# A minibinder against a Pseudomonas Schlafen AlbA-2 domain-containing protein

The binder covers a patch of the target where a helix lies beside a loop, a short helical turn and a strand. Leucines form its middle, and charged side chains, mostly acidic, line its rim. The target is a Schlafen AlbA-2 domain-containing protein from Pseudomonas, possibly a single domain of it.

Target sequence: MNDTILELDALGPLAEGVRLECKLAQGRHGQGQLPRDFWPTYSAFANTQGGVVLLGVREHDGRFSVAGIPEPERLLRELLDGLENPARVSVNLLGEDDLQLVRIDGKTLLRVRIPEAPAALKPVYLNGDVLNNTYRRVDSSDMRLTPDEVRTWLAATTTH

Starting binder, 66 residues: GQREYAAEVLREYGLEDLARRLKEKGGLILRLRLKSKVRAKQKRRFPDEEELDEFARAVVEYVESQ

Predicted structure:
């Protein structure tokens, strides 16, 4: 019933001084699944200042608790398949140093460090659709850019 | 036994360079890549998913124990 609470001294080292997003990875039926909002966060972090996503954590009422990932290798395979598919993401920014399995209270979490993309690779977009699937991080939210905002971004970068 | 078969699978399917990199550097990506290639090459021999997964895991563990 009660998952272990993650205190600030446990979260700090995992964040490494950058933005941290905690997300569940249980799936609808508890079988394990990459959350649907992972890819918007990947795009947003890549386009802004980077950040860390910690998978297998429940956030409720401002508290974070260890939920765990039911089948960590299955989840990791899903993640890597997406990263390597140009029809899913415009560029894979992750290497070995960006992925870490973390064991807490007998459960496994996945720490994903998403670096800011090099300027030449921005905007980082999803599903082959830069105009409708580009995200930017604004405060604590992943905001989908309108097509006009994307066109303005692209016009600014092509002048150089 | 199984160790000899694991080594033969790596040789037969040209996975020695990947296995060497996994042994030397480690890492989740290399580990999963090797496991996935072994699974793909052995799917006909192990039609039961649980047995296929156990064999592929054993090959990866064999590499990591070298």
């Amino acid at each position: 019933m009660n998952d272990t609470i993650l205190e600030l001294d446990a979260l700090g080292p995992l964040a490494e001084g950058v933005r941290l997003e905690c997300k569940l990875a249980q799936g609808r039926h508890g079988q394990g699944q990459l959350p649907r909002d992972f890819w918007p966060t990947y795009s947003a972090f890549a386009n802004t200042q980077g950040g860390v996503v910690l998978l297998g954590v429940r956030e409720h009422d401002g508290r974070f608790s260890v939920a765990g990932i039911p089948e960590p290798e299955r989840l990791l395979r899903e993640l890597l398949d997406g990263l390597e598919n140009p029809a899913r993401v415009s560029v894979n920014l992750l290497g070995e140093d960006d992925l870490q399995l973390v064991r807490i209270d007998g459960k496994t979490l996945l720490r994903v460090r998403i670096p800011e993309a090099p300027a030449a690779l921005k905007p980082v977009y999803l599903n082959g659709d830069v105009l409708n699937n580009t995200y930017r991080r604004v405060d604590s939210s992943d905001m989908r850019l309108t097509p006009d905002e994307v066109r303005t971004w692209l016009a600014a970068t092509t002048t150089h | 036994g199984q160790r000899e078969y694991a080594a033969e699978v790596l040789r037969e399917y040209g996975l020695e360079d990947l296995a060497r990199r996994l042994k030397e550097k480690g890492g989740l990506i290399l580990r999963l890549r090797l496991k996935s290639k072994v699974r793909a090459k052995q799917k006909r021999r192990f039609p039961d998913e649980e047995e296929l997964d156990e064999f592929a895991r054993a090959v990866v563990e064999y590499v990591e124990s070298q």

Every structure and binding outcome here is computed, and none is measured.

The starting model docks through binder helix 3. Its L28, I29 and L32 cover target L76, L80, L99 and L101, while the backbone of residues 28 to 30 hydrogen-bonds to target E96. Binder R31 and K35 form salt bridges with target E73, R33 pairs with target E84, and R39 sits near the like charge of target R77. Each candidate is built on the incumbent, the best design so far, and every edit is to the binder.

## Helix 3 and the scaffold behind it

Candidate R31Y shows a decline from the starting design in predicted affinity. The arginine in helix 3 pairs with target E73, whereas tyrosine offers a bulky, neutral ring, and the variant cannot be placed reliably on the target. Losing the charge pair is a plausible cause.

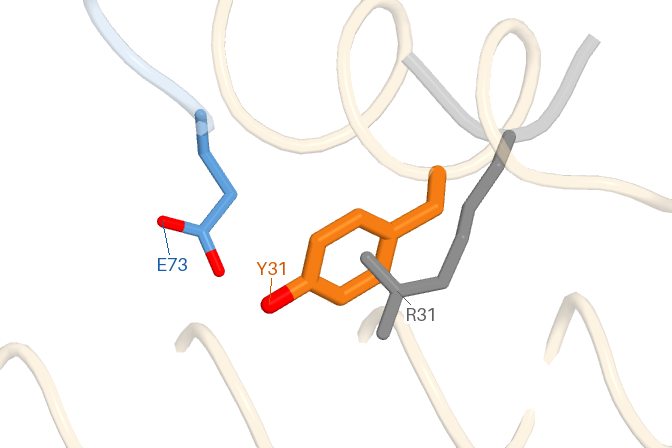
Close-up of R31Y near target E73, with the old side chain in gray, the new one in orange and the target's residues in blue. Each close-up shows one of several predicted models, with close polar atoms joined by dashes; the text counts only contacts that most of the models share.

With A7P, the modelled grip on the target tightens greatly. Position 7 lies in helix 1, and neither alanine nor proline holds a contact there, yet the pose shifts. Binder R21 gains a salt bridge to target E96, and L30 settles against the same glutamate. Binder L28 moves onto target E73, giving up target L99 and L101 and its backbone hydrogen bond to E96. Proline restricts the backbone, so it may act indirectly through the arrangement of the helices. A7P is carried forward as the incumbent.

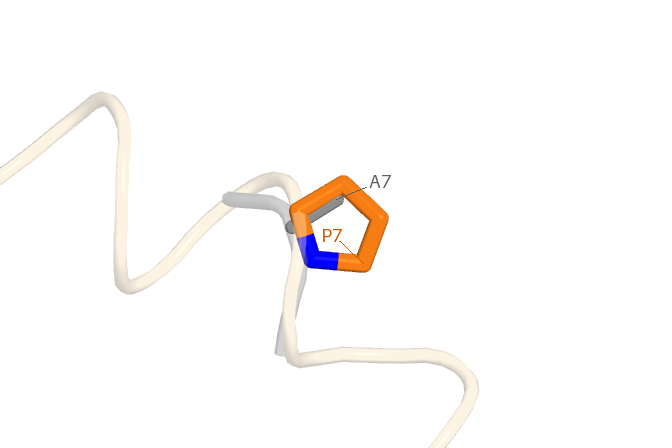
Close-up of A7P, with the old binder laid onto the new pose and no target residue near enough to draw.

## The contact face of helix 3

Here K25N/R33H sharply lowers predicted binding. In the incumbent's pose, binder R33 lies across target L80, G95 and E96 and hydrogen-bonds to the backbone of target L94, while K25 in helix 2 has no lasting contact. The candidate has no dependable docking. Histidine may be too short and rigid for this site, but its effect cannot be separated from that of K25N.

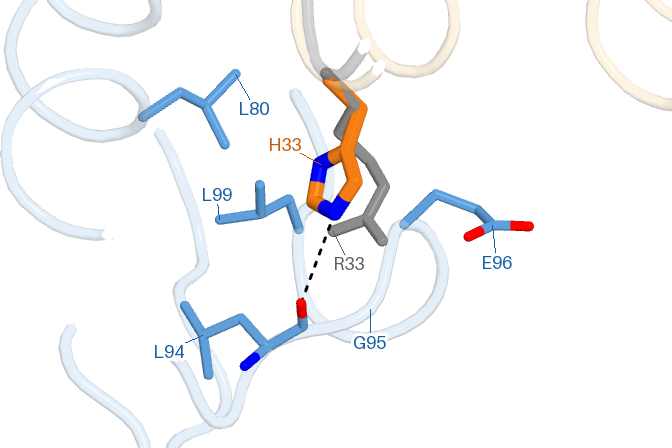
Close-up of R33H with target L80, L94, G95, E96 and L99.

For R39M, computed affinity falls far below the incumbent's. Binder R39, further along helix 3, forms a salt bridge with target D81, and methionine finds no steady partner. Both side chains are long and flexible, which suggests that the charged tip is what matters.

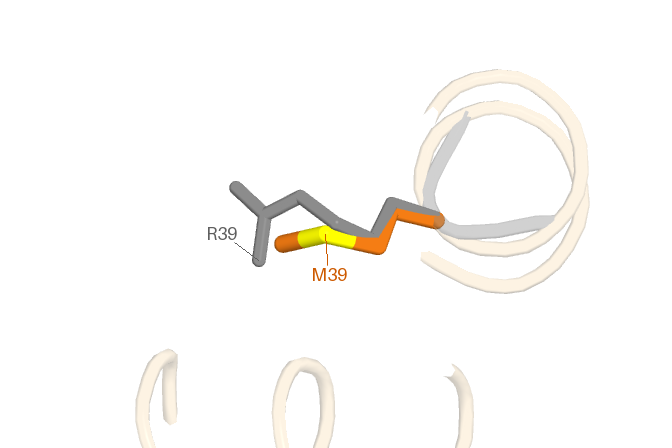
Close-up of R39M, with the old binder laid onto the new pose and no target residue within drawing range.

The predicted grip of the L32F variant loosens greatly. Binder L32 rests against target L76 and R77, and with phenylalanine the model finds no convincing placement. The ring is still hydrophobic but may be too bulky where the binder and target helices meet.

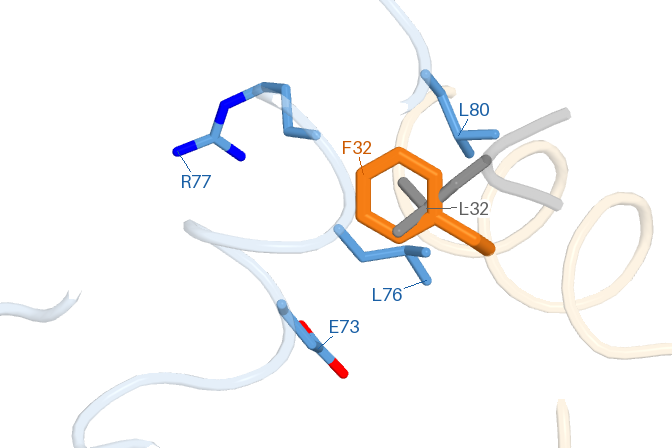
Close-up of L32F with target E73, L76, R77 and L80.

Here E24R/L28E lowers modelled binding by a wide margin. Binder E24 in helix 2 holds no target contact, while L28 at the start of helix 3 leans on target E73 and L76. The docking becomes uncertain. A carboxylate at 28 could repel target E73, although the charge reversal at 24 may also contribute.

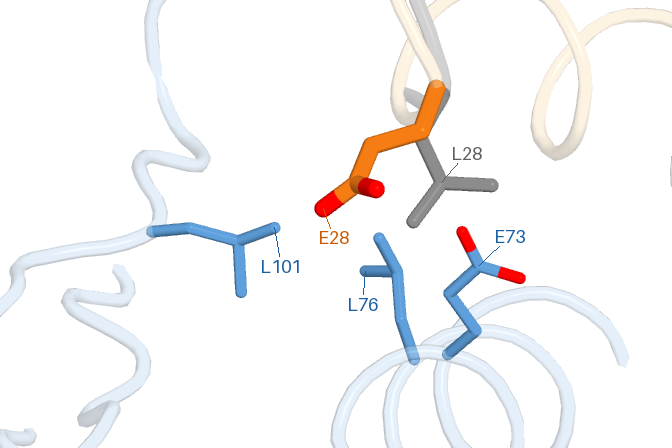
Close-up of L28E with target E73, L76 and L101.

L28I brings no real departure from the incumbent in predicted affinity. Isoleucine keeps the contact with target E73 and loses the one with L76, so that piece of packing appears dispensable. The incumbent retains leucine.

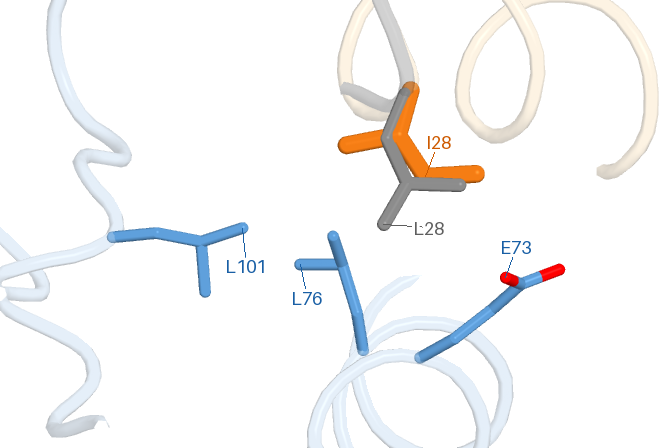
Close-up of L28I with target E73, L76 and L101.

The modelled grip of the L32Q variant neither tightens nor loosens. Glutamine touches target L76 and R77, as leucine does, and also reaches L80. Elsewhere, binder K25 pairs with target E96, and binder I29 meets target Q100 and L101. A flexible polar side chain seems to fit where a ring does not, but the added contacts bring no net gain and the edit is set aside.

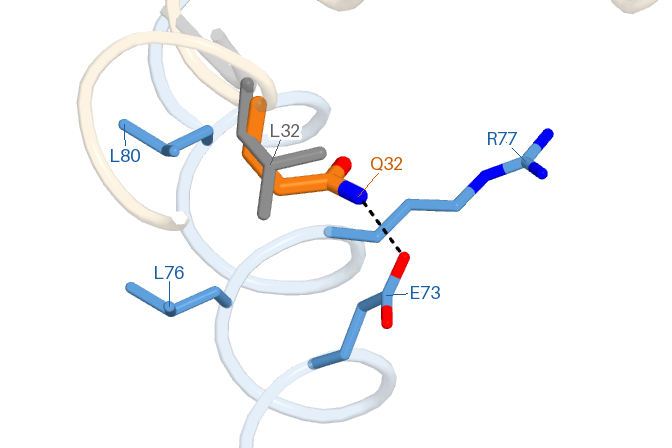
Close-up of L32Q with target E73, L76, R77 and L80.

Here L28R keeps predicted binding steady. Arginine trades target L76 for L101 and adds a salt bridge to the existing contact with target E73. Binder L32 slides from target R77 to E73, and binder R39 comes up against the positive charge of target R77. The new attraction and repulsion may cancel, and the incumbent stays.

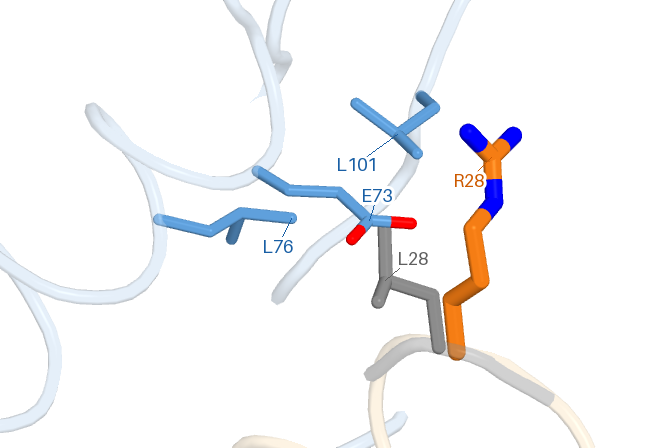
Close-up of L28R with target E73, L76 and L101.

## The acidic rim and the loop beside it

L30I/R39K gives a steep decline in computed affinity. In the incumbent, binder L30 rests on target E96 and R39 pairs with target D81; the candidate lacks a trustworthy pose. Lysine keeps the charge with less reach, and isoleucine branches close to the helix backbone. Either change could be responsible, conservative as both look.

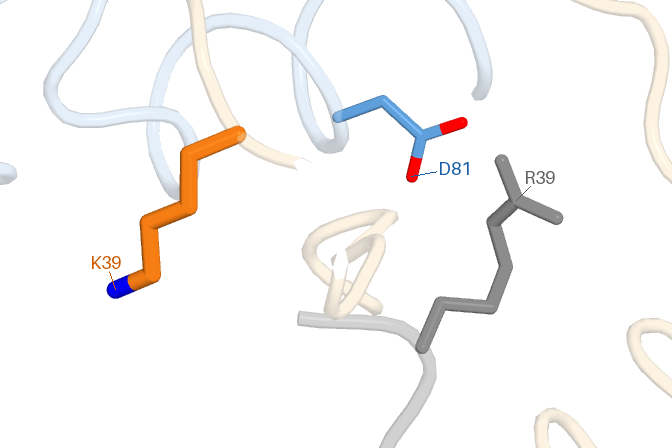
Close-up of R39K with target D81, the variant laid onto the earlier design's pose.

With K37S, the expected grip loosens markedly. Binder K37 lies along target E84 and forms a salt bridge with it, and the serine variant has no reliable placement. Serine is short and neutral, so the edit probably removes an anchor at this edge of the patch.

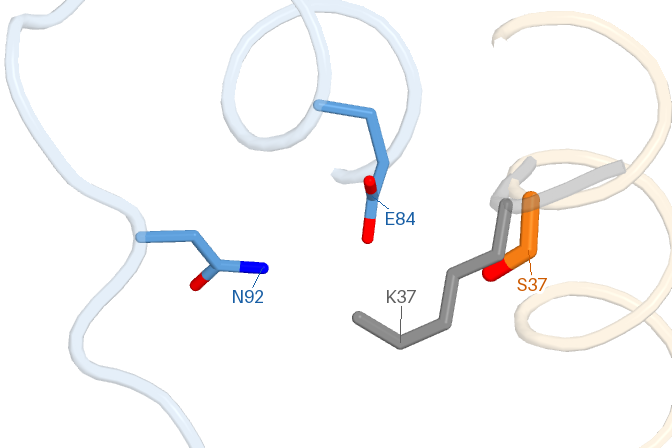
Close-up of K37S with target E84 and N92.

Here R33K/K37R strongly lowers predicted binding. Binder K33 keeps the contacts with target G95 and E96 and the hydrogen bond to the L94 backbone, but no longer touches target L80. Binder R37 preserves both the packing and the salt bridge with target E84. The lost L80 contact is a possible cause, though neither edit is tested alone.

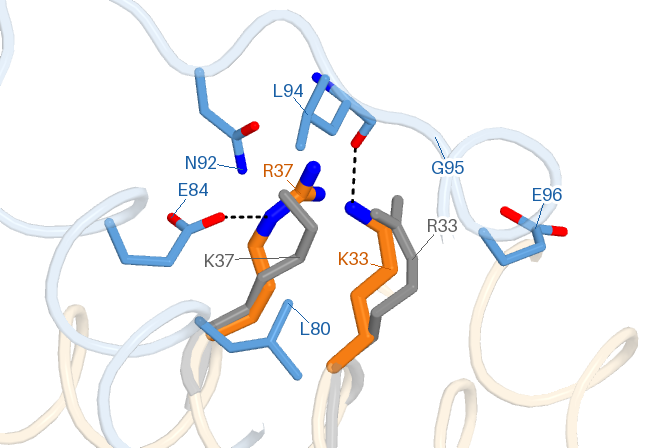
Close-up of R33K/K37R with target L80, E84, N92, L94, G95 and E96.

For L30F, modelled affinity declines from the incumbent. Phenylalanine sits on target E96 as leucine does, and binder K25 gains a salt bridge there. Binder R33, however, loses its contact with target G95 and its hydrogen bond to L94. The larger ring may alter how helix 3 seats against the loop.

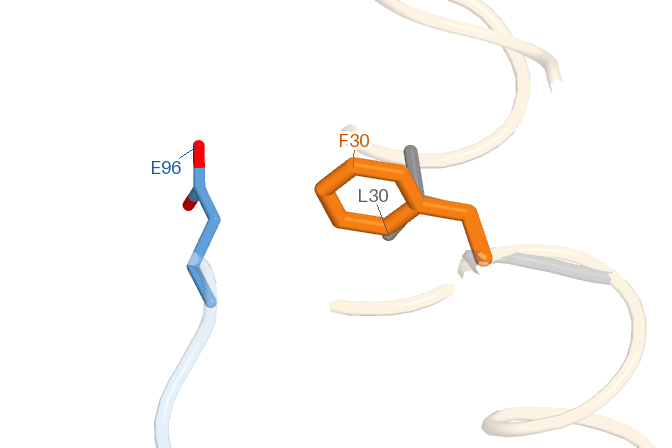
Close-up of L30F with target E96.

The computed grip of the R31M/A40V variant loosens severely. Binder R31 only grazes target E73, and A40 only brushes target E84, yet the candidate cannot be docked with confidence. Such faint contacts do not explain so large a loss.

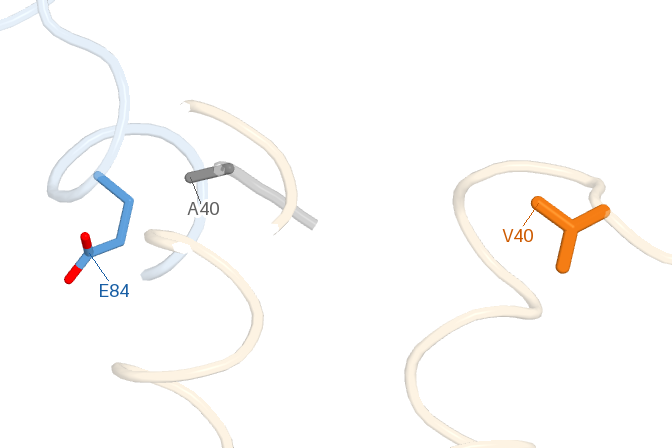
Close-up of A40V with target E84, the variant laid onto the earlier design's pose.

Here Q2N/R33M raises predicted binding. Position 2 in helix 1 has no stable target contact before or after. Binder M33 covers target L80, G95 and E96 as arginine does, without the hydrogen bond to L94, so that bond is apparently not essential. A flexible nonpolar chain may suit the surface around target L80, although a contribution from Q2N cannot be excluded. Both edits join A7P in the new incumbent.

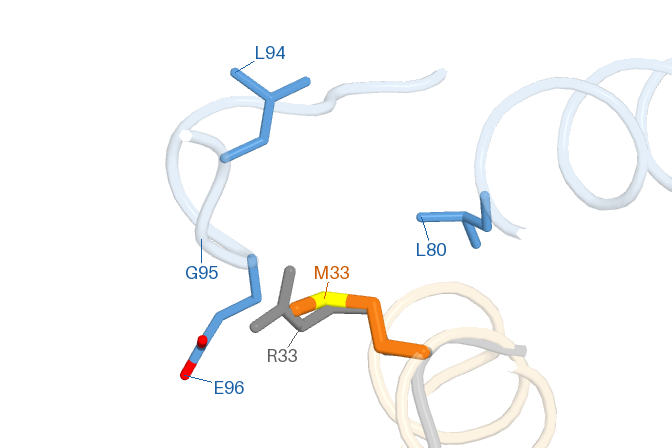
Close-up of R33M with target L80, L94, G95 and E96.

## Along helix 3 to its far end

K43R leaves expected affinity about level with the incumbent. Neither lysine nor arginine at this late position in helix 3 engages the target steadily, and the charge is unchanged. The edit is not kept.

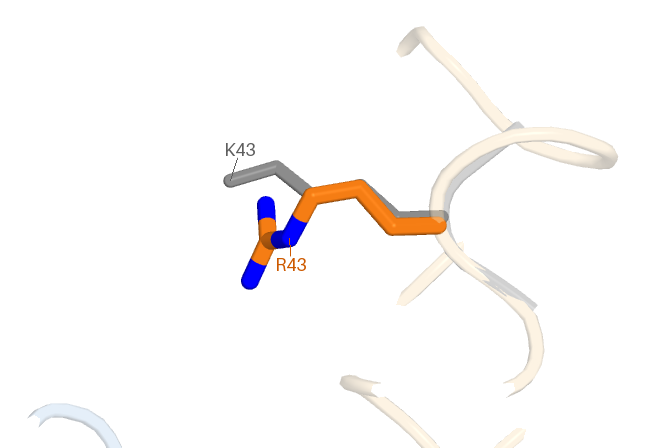
Close-up of K43R, with no target residue close enough to show.

With L32Q/R39Y, the predicted grip loosens. Binder Q32 extends leucine's contact with target L76 to R77 and L80, while Y39 gives up the salt bridge to target D81 and finds no replacement. L32Q alone is neutral on the previous incumbent, so R39Y is the likelier cause, though it is not isolated here.

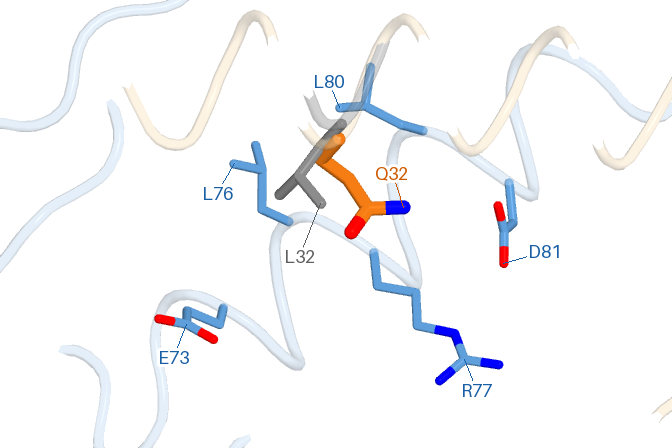
Close-up of L32Q with target E73, L76, R77, L80 and D81.

## The whole interface

The best design is Q2N/A7P/R33M. It is predicted to bind far better than the start, and its interface is modelled with confidence.

Final binder: GNREYAPEVLREYGLEDLARRLKEKGGLILRLMLKSKVRAKQKRRFPDEEELDEFARAVVEYVESQ

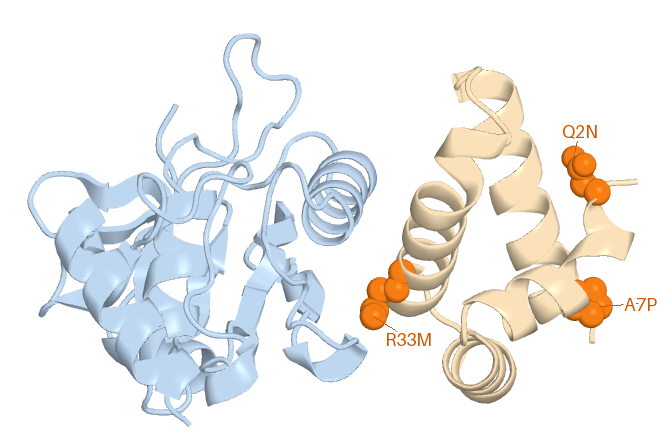
The final complex, with the target in pale blue, the binder in pale orange and the side chains changed by Q2N/A7P/R33M as orange spheres.

The predictions favor a helix that lays medium-sized side chains over the target's leucines: binder L28 and L32 on target L76, I29 on target L99, and M33 across target L80, G95 and E96. Position 28 also tolerates isoleucine or arginine, and position 32 tolerates glutamine. Away from the interface, proline at binder position 7 is favored, apparently for the pose it produces.

Around this center, the models favor positive charges facing the acidic rim, especially binder K37 opposite target E84 and R39 opposite target D81. Binder R21 and K25 pair with target E96, which binder L30 also touches.

The predictions argue against aromatic rings at binder positions 30, 31 and 32, and against neutral replacements at 37 or 39. With less certainty, because the evidence comes from paired edits, they also disfavor glutamate at 28, histidine or lysine at 33, and exchanging lysine and arginine at 37 or 39.